The target is a plant protein containing a Fanconi anaemia group E C-terminal domain: MNLLGQAKFSALSCLPKLLVLEQPASRVLMTATMEYCKLHQRAAVYALLFPLILRKEGINNPICDVITRIIKECLHPAHVSAFCQKLLCGEEDAKRFICLPCHQSLICNKLVWAESLFNLFQNILIITFTLTQDSIDHLVDQLRELAERFSKSLKFGNFLLCFVTKCSQLLKSHKLSLIEAVEHTNTLVTKSIISKVASL

The starting binder is a nanobody (VHH): QVQLQESGGGSVQAGGSLRLSCVASGSISSIYFMDWYRQAPGKQRELVAGIDSDGITFYGDFVKGRFTISRDNAKNTVYLQMDSLKPEDTAVYYCAAVAGVGLTSLFDYWGHGTQVTVSS

Predicted complex (target, then binder):
């Protein structure tokens, strides 16, 4: 298939169907989505991944599964790392991203935190080779603000355990802040997280 | 619809410098950002550096401050300044762009590549 044949395929034809998923994506939709993402990896980050993860309603489990599969099977790790850096950048001069004009009304300019989003970030951490120190610093600030709200969420706890385990080298300066955040939680993994943070 | 042409590759001894250029032509107003990649024999293609429409830059971990990406919007050209070159930097270097087609599509476009050879 040449580039001209691929010009007829549009992320816009897949994105509306992906945005409204309430069940696992059909095989046809998923196949089309993955073919595009494998061929146009960097474009797919801006045409599909950013709109999906910044969806005004937040993501749900079917959307999380689609994003996870794209990241795992279609994207080079360098694109995943760059995606995370852009997504987690906390200040305005580094937060701008390219959005097709037709996507502006479908997205929020900030993450909608929910349990499916913690699952997605956990999957990304397992796949991603490294995160920058700046990305880690901003994520820690977000997690501190979220800890009380998600104090009884096992999915938040599991993510936090994964985070402190996978990113330990970049978290040494955040030991006290993480202890404070974990102490607001009450889940089956809270003790494990405290132990990991103490050993930073 | 977008064409990319690399230049500036060649042979250099370790510790030397090279400056790669990538000139974009065609539907250039639709370009969202441009990147440099490289592929050494027997290895997968990897990101070297990228620059978006706002001038924000990204680098692969192996760069470690040795390379600098920059853009000249008047010339539709992206540069990769490569300093302190090592034999491990030997590869074909590719320019890539993400560009829109109409209001509904984004695509990756690739140049043909330019060879960089660093001898010890």
């Amino acid at each position: 298939m040449n580039l001209l044949g691929q010009a007829k395929f549009s992320a816009l034809s897949c994105l509306p169907k992906l945005l409204v998923l309430e069940q696992p994506a059909s095989r046809v939709l998923m196949t089309a989505t993955m073919e595009y993402c494998k061929l146009h990896q960097r474009a797919a980050v801006y045409a599909l991944l950013f709109p999906l993860i910044l969806r005004k309603e937040g993501i749900n489990n079917p959307i999380c599964d689609v994003i996870t599969r794209i990241i795992k099977e279609c994207l080079h790790p360098a694109h995943v790392s760059a995606f995370c850096q852009k997504l987690l950048c906390g200040e305005e001069d580094a937060k701008r991203f390219i959005c097709l004009p037709c996507h502006q009304s479908l997205i929020c300019n900030k993450l909608v935190w929910a349990e499916s989003l913690f699952n997605l970030f956990q999957n990304i951490l397992i796949i991603t080779f490294t995160l920058t120190q700046d990305s880690i610093d901003h994520l820690v600030d977000q997690l501190r603000e979220l800890a009380e709200r998600f104090s009884k969420s096992l999915k938040f706890g599991n993510f936090l355990l994964c985070f402190v385990t996978k990113c330990s080298q970049l978290l040494k300066s955040h030991k006290l802040s993480l202890i404070e955040a974990v102490e607001h939680t009450n889940t089956l993994v809270t003790k494990s997280i405290i132990s990991k943070v103490a050993s930073l | 619809q977008v064409q990319l042409q690399e230049s500036g590759g060649g042979s250099v001894q370790a510790g030397g410098s090279l400056r790669l250029s990538c000139v974009a032509s065609g539907s250039i107003s639709s370009i969202y950002f441009m990147d440099w990649y490289r592929q050494a024999p027997g290895k997968q293609r990897e990101l070297v550096a990228g620059i978006d429409s706002d001038g924000i830059t990204f680098y692969g971990d192996f760069v470690k401050g040795r390379f600098t990406i920059s853009r000249d919007n008047a010339k539709n050209t992206v540069y990769l300044q490569m300093d302190s070159l090592k034999p491990e930097d030997t590869a074909v270097y590719y320019c890539a762009a993400v560009a829109g087609v109409g209001l509904t599509s984004l695509f990756d476009y690739w140049g043909h590549g330019t060879q960089v050879t660093v001898s010890s």

The site spans several target helices and neighboring loops. The binder's CDR3 lies against target L12, Y36 and H40 to A47, its CDR1 meets R42 and Y46, its CDR2 reaches K86 and R96, and its framework touches A78 and H79. Numbering runs sequentially along each chain, without an antibody scheme. All structures and binding outcomes here are computed predictions, and none comes from an assay.

Q: Round 1 tries D35->W/D54->M/I56->Y/D108->W. Which way does predicted binding move?

A: Sharply downward, with no reliable pose. Binder D35 and D54 form salt bridges with target R42 and R96, and binder D108 hydrogen-bonds to the target backbone at H40 to A43; I56 has no steady partner. The variant replaces these acidic side chains with bulky neutral ones, but the loss cannot be assigned to any one.

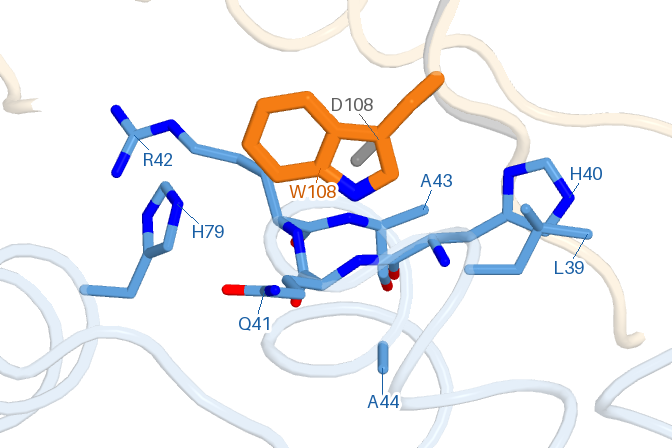
D108->W near target H40 to A43, with the variant laid onto the earlier pose; in close-ups the old side chain is gray, the new one orange and target residues blue. Dashes in these pictures mark polar contacts in a single prediction; some don't hold up in repeat predictions, and the text doesn't count them.

Q: In round 2, does G100->D help or hurt predicted binding?

A: It helps, and joins the best design so far. Neither residue at this CDR3 position holds a steady target contact, and binder L47 loses its packing against target A78, so the contacts do not explain the gain. Replacing a flexible glycine may steady the loop.

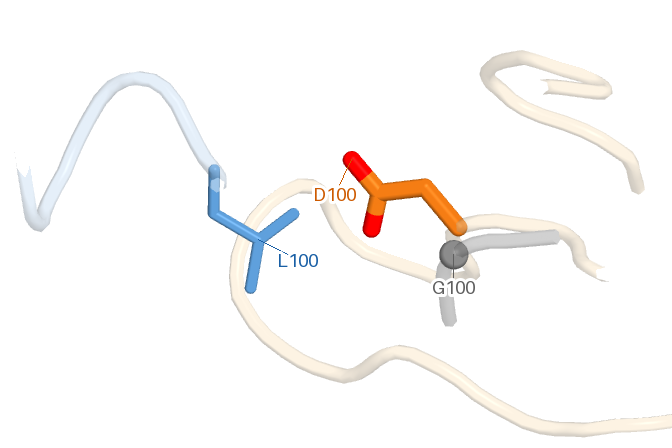
G100->D beside target L100.

Q: How does round 3's S105->V stack up against the best design so far?

A: Roughly level in predicted binding, so serine stays. In CDR3, binder S105 only grazes target L12 and L100, while valine rests against L12. That extra hydrophobic contact apparently adds little.

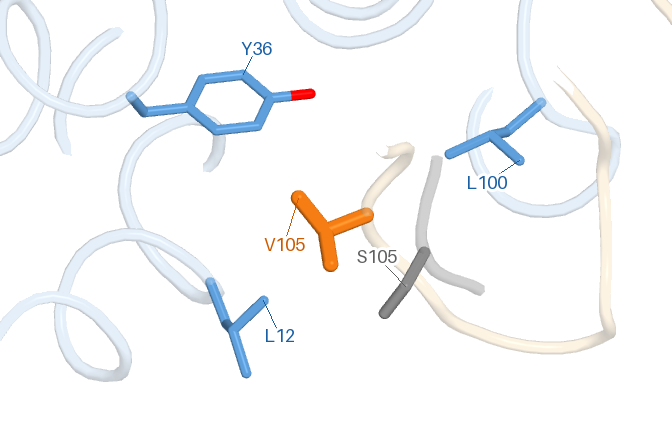
S105->V with target L12, Y36 and L100.

Q: Does round 4's D35->V retain, exceed or fall short of the predicted binding of the best design so far?

A: It falls far short, and no dependable pose emerges. Valine cannot replace the salt bridge from CDR1's D35 to target R42. The arginine lies amid the interface, where leaving its charge unpaired is probably costly.

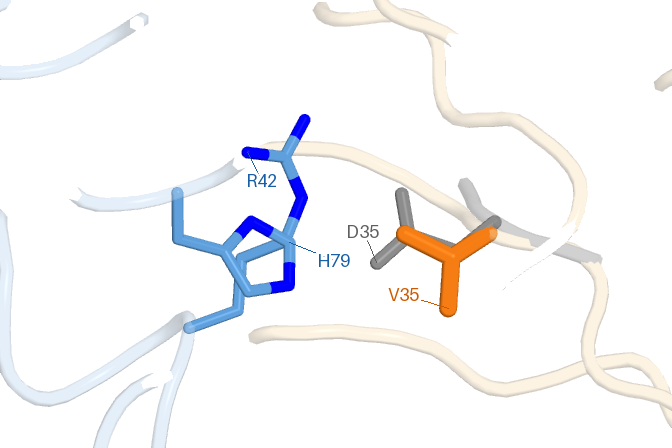
D35->V near target R42 and H79, with the variant laid onto the earlier pose.

Q: Would round 5's D108->Y count as an affinity-maturing change?

A: No, it severely erodes predicted affinity and leaves the pose uncertain. Binder D108, in CDR3, rests on target H40 and hydrogen-bonds to the backbone of Q41, R42 and A43. A compact carboxylate suits a run of backbone NH groups, an arrangement a tyrosine ring is unlikely to reproduce.

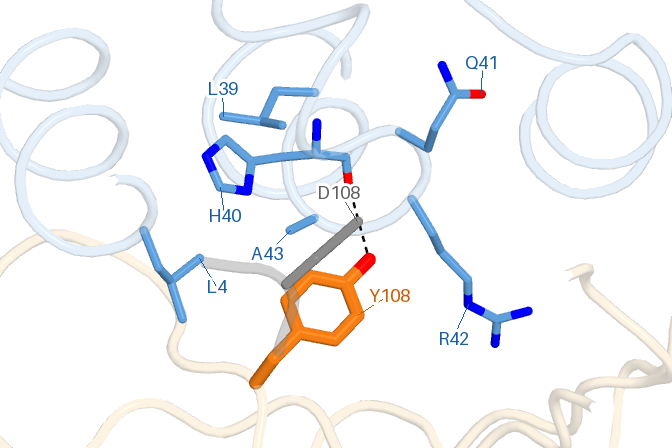
D108->Y with target L39 to A43.

Q: Round 6 tries F33->T/F58->H/L106->Y/D108->Q. In which direction does predicted binding go?

A: Steeply down, without a credible pose. In the best design so far, binder F33 lies against target R42, Y46 and F97, binder F58 against R42, A78 and H79, and binder L106 against A43, Y46, A47 and L100. All become more polar while D108 loses its charge, so the cause is unresolved.

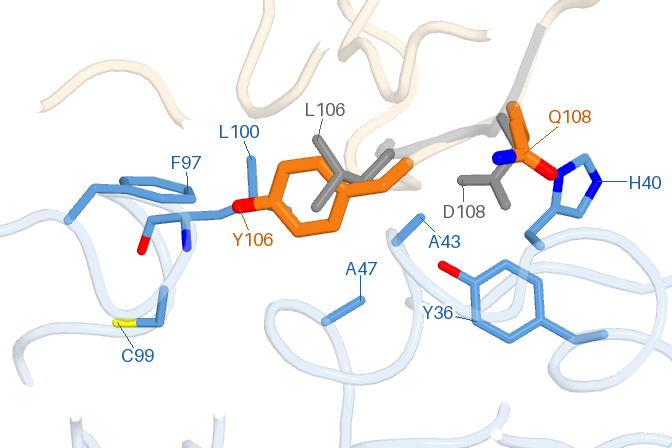
L106->Y/D108->Q near target Y36, H40, A43 and L100, with the variant laid onto the earlier pose.

Q: In round 7, is D108->E a help or a hindrance to predicted binding?

A: A hindrance, and the pose shifts. Glutamate contacts target A7 and H40 but gives up the bonds to the Q41 to A43 backbone. Binder Y37 and L106 also lose their hydrogen bonds to target H79 and Y36. Since the charge is unchanged, aspartate's shorter reach appears to matter.

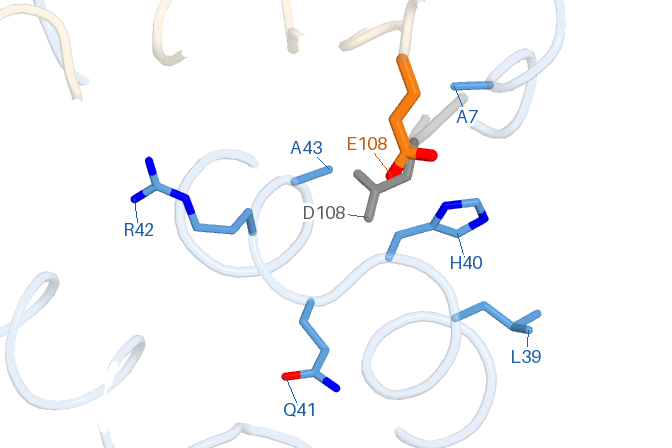
D108->E with target A7 and H40 to A43.

Q: Where does round 8's F33->A/D54->N/I56->L/S105->D stand against the best design so far?

A: Far ahead in predicted binding, and all four substitutions are carried forward. Binder D105 hydrogen-bonds to target S10 and the backbone of A11 and L12, a stretch the serine hardly reached. Binder A33 keeps contact with target R42 and Y46 but not F97. In CDR2, N54 trades salt bridges with target K86 and R96 for packing against I98, and L56 leaves R96 to brush A82, Q85 and K86. Binder F107 also gains contact with target Y36. The new hydrogen bonds are a plausible contributor, but no substitution is isolated.

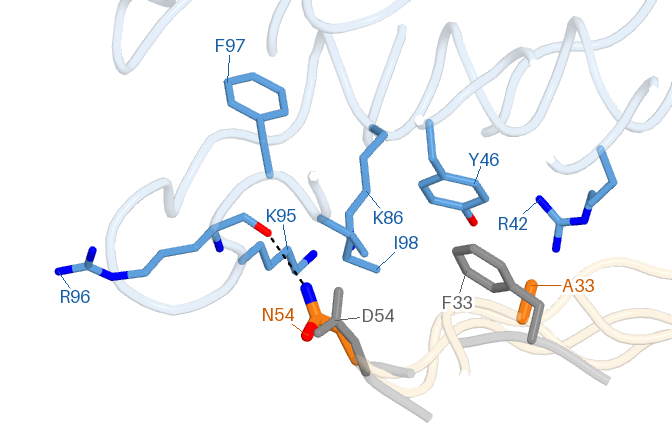
D54->N/F33->A with target R42, Y46, K86 and R96 to I98.

Q: Does round 9's V98->Q keep, surpass or fall below the predicted binding of the best design so far?

A: It falls far below. Glutamine at this CDR3 position still lies against target R42 and A43, but binder A33 loses contact with R42, and binder D105 loses its hold on target L12. A longer, polar side chain probably fits this spot poorly and disturbs nearby contacts.

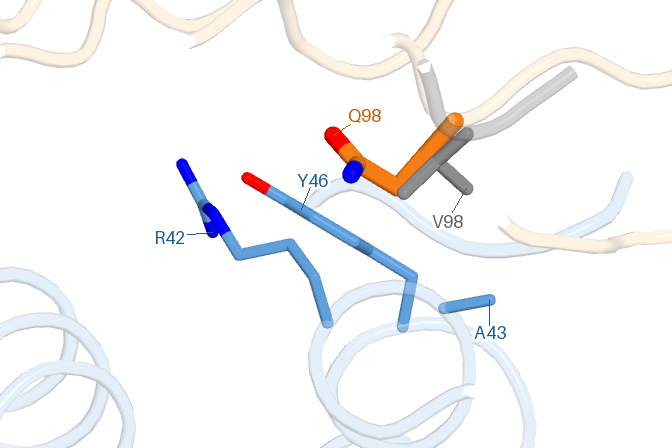
V98->Q with target R42, A43 and Y46.

Q: Is round 10's D108->S expected to mature affinity?

A: No, predicted affinity drops heavily, and no pose is trustworthy. Serine is small and can hydrogen-bond, but a lone hydroxyl presumably cannot span the target's Q41 to A43 backbone. With tyrosine and glutamate also faring worse, the position seems to need both aspartate's shape and its charge.

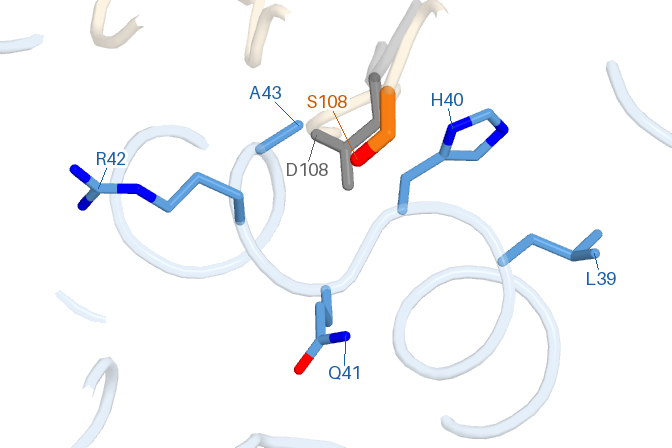
D108->S near target L39 to A43, with the variant laid onto the earlier pose.

Q: Round 11 tries F107->S. Does predicted binding move up or down?

A: There is no clear movement, and phenylalanine stays. The CDR3 ring touches target S10, Y36 and H40, whereas serine touches only H40. Binder D105 loses some contact with target S10 and L12, and binder A33 with R42. These losses cost little, suggesting that the ring is dispensable.

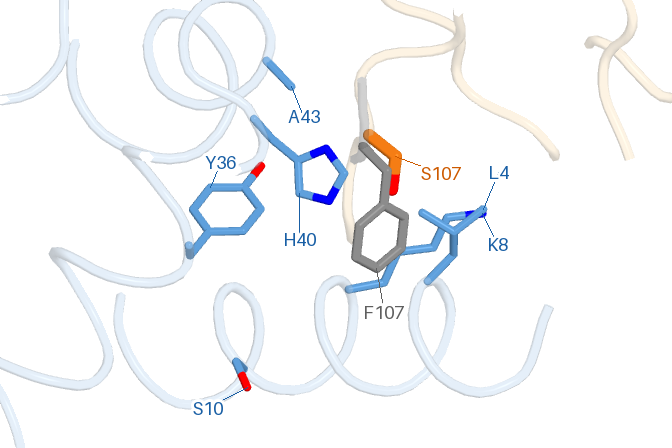
F107->S with target S10, Y36 and H40.

Q: In round 12, does F58->R hurt or help predicted binding?

A: It hurts greatly, and the binder adopts a different pose. Binder F58, in CDR2, covers target R42, A78, H79 and A82; arginine instead hydrogen-bonds to H76 and lies against P77 and F129. A positive charge beside target R42 is likely a poor replacement for a flat, nonpolar ring.

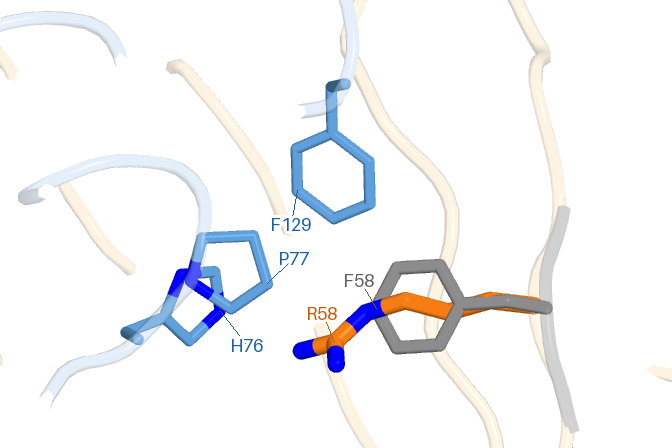
F58->R with target H76, P77 and F129, with the old binder laid onto the new pose.

Q: How does round 13's F107->L compare with the best design so far?

A: It comes out ahead in predicted binding and is kept. Leucine touches only target H40, as serine did. Here, though, binder D105 gains packing against target S10, and binder Y32 against F97. A medium-sized hydrophobic side chain may let its neighbors settle better than either the ring or serine does.

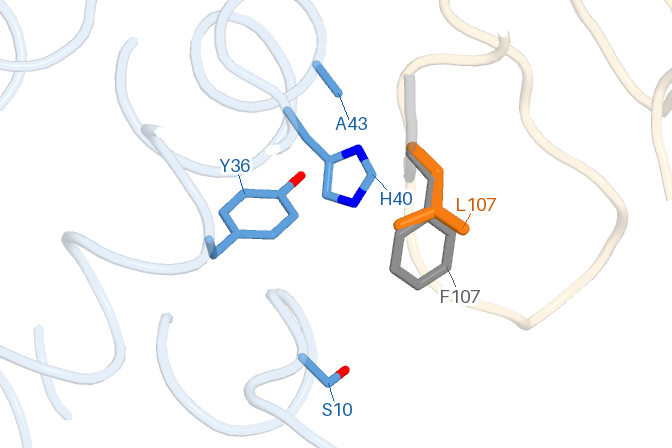
F107->L with target S10, Y36 and H40.

Q: Does round 14's D35->L match, exceed or fall short of the predicted binding of the best design so far?

A: It falls short by a wide margin. The salt bridge to target R42 disappears, and the binder takes another pose with L35 against target L12. Leucine is close to aspartate in size, so this result, like the valine one, points to the missing carboxylate.

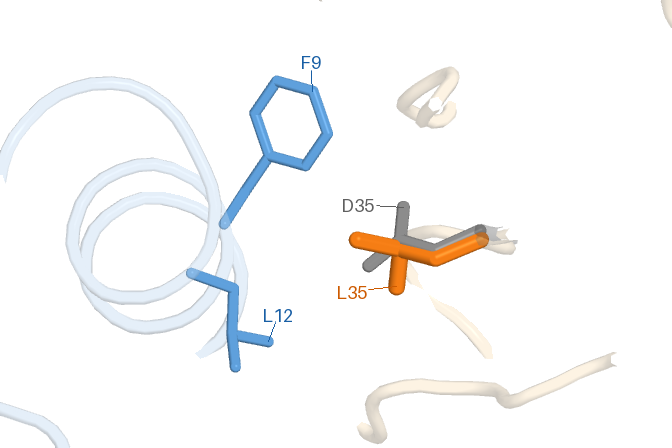
D35->L with target F9 and L12, with the old binder laid onto the new pose.

Q: Would round 15's A33->V/I51->L/L106->F/D108->S qualify as affinity maturation?

A: No, predicted affinity is much weaker, with no reliable pose. Larger side chains replace binder A33, against target R42 and Y46, and binder L106, against Y46, A47 and L100; binder I51 only skims R42. D108->S was very damaging alone, so little can be concluded about the other three.

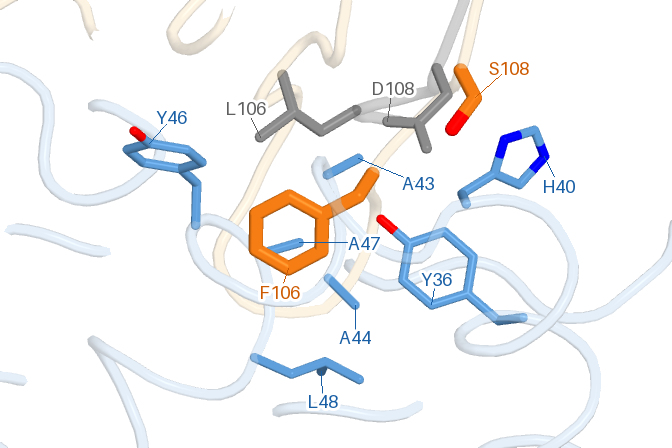
L106->F/D108->S near target Y36, H40, Y46 and A47, with the variant laid onto the earlier pose.

Q: Round 16 tries Y32->M/A33->L/N54->D/D100->F. What happens to predicted binding?

A: It deteriorates greatly, and the pose shifts. Binder M32 lacks the tyrosine's contact with target F97 and its hydrogen bond to the C99 backbone, while L33 still meets R42 and Y46. Binder D54 turns a hydrogen bond with target K86 into a salt bridge, and binder F100 settles against target L100 and P101. Meanwhile binder Y37, F58 and D105 lose contacts with target H79, R42 and A11, respectively. The local gains apparently do not offset the wider disruption, whose source is unclear.

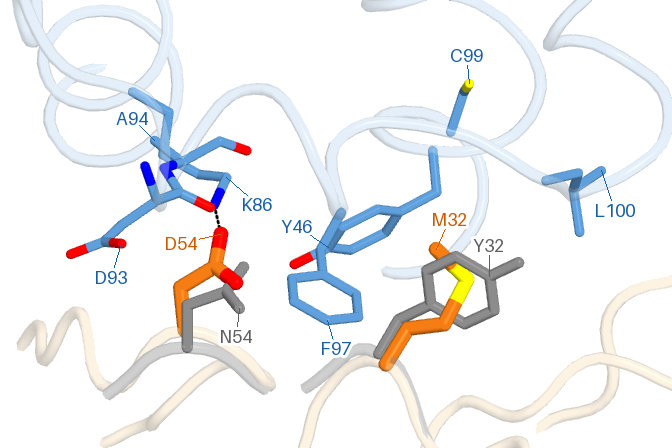
Y32->M/N54->D with target Y46, K86, F97 and C99.

Q: In round 17, does D52->N/S53->K/N54->G/D105->N aid or harm predicted binding?

A: It does great harm, and the pose moves. In CDR2, D52 loses its salt bridge and position 54 its hydrogen bond to target K86, while position 53 leaves F97. Binder N105 merely brushes target S10 and L12, and binder Y32 parts from F97 and C99. Removing acids and adding lysine probably suits this basic site poorly, though the individual effects are unknown.

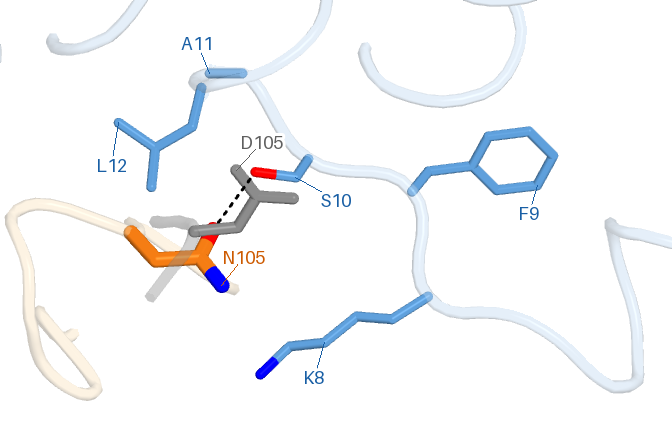
D105->N with target K8 to L12.

Q: How does round 18's D35->L/L103->G/D105->Y/L107->T measure up against the best design so far?

A: Far behind in predicted binding, with no convincing pose. It removes the carboxylates facing target R42 and S10 to L12, along with the leucines that graze target L12 and rest on H40. D35->L alone caused a large loss and could account for this one.

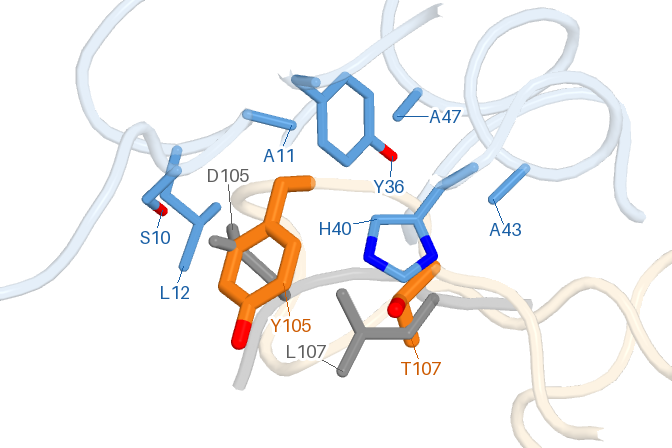
D105->Y/L107->T near target S10 to L12 and H40, with the variant laid onto the earlier pose.

The best design overall comes from round 13 and carries F33->A/D54->N/I56->L/G100->D/S105->D/F107->L. It is predicted to bind far better than the start, with a confidently modelled interface.

Its sequence is: QVQLQESGGGSVQAGGSLRLSCVASGSISSIYAMDWYRQAPGKQRELVAGIDSNGLTFYGDFVKGRFTISRDNAKNTVYLQMDSLKPEDTAVYYCAAVADVGLTDLLDYWGHGTQVTVSS

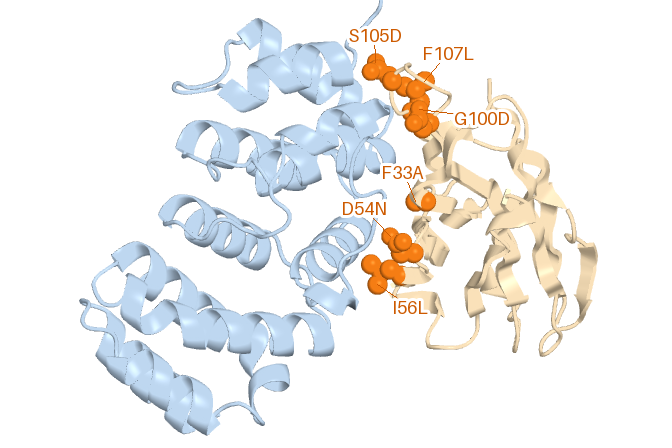
The final complex, with the target pale blue, the binder pale orange and side chains that differ from the start as orange spheres.

Against this target, the predictions most clearly favor two binder aspartates: D35, paired with target R42, and D108, bonded to the target's Q41 to A43 backbone. They also favor a compact nonpolar V98 against target R42 and A43, an aromatic F58 over A78 to A82, leucine at binder position 107 beside target H40, and aspartate over glycine at binder position 100.

Other features of the favored design were tested only in combination. These are binder D105 against target S10 to L12, binder D52 and N54 at target K86, binder Y32 and a small A33 around target Y46, and binder L106 against target Y46, A47 and L100. Framework Y37, never varied, hydrogen-bonds to target H79.

The predictions argue against hydrophobic replacements for D35, any of the tested replacements for D108 including glutamate, glutamine at binder position 98 and arginine at binder position 58. They favor keeping the polar network around target R42 intact over adding contacts that shift the pose.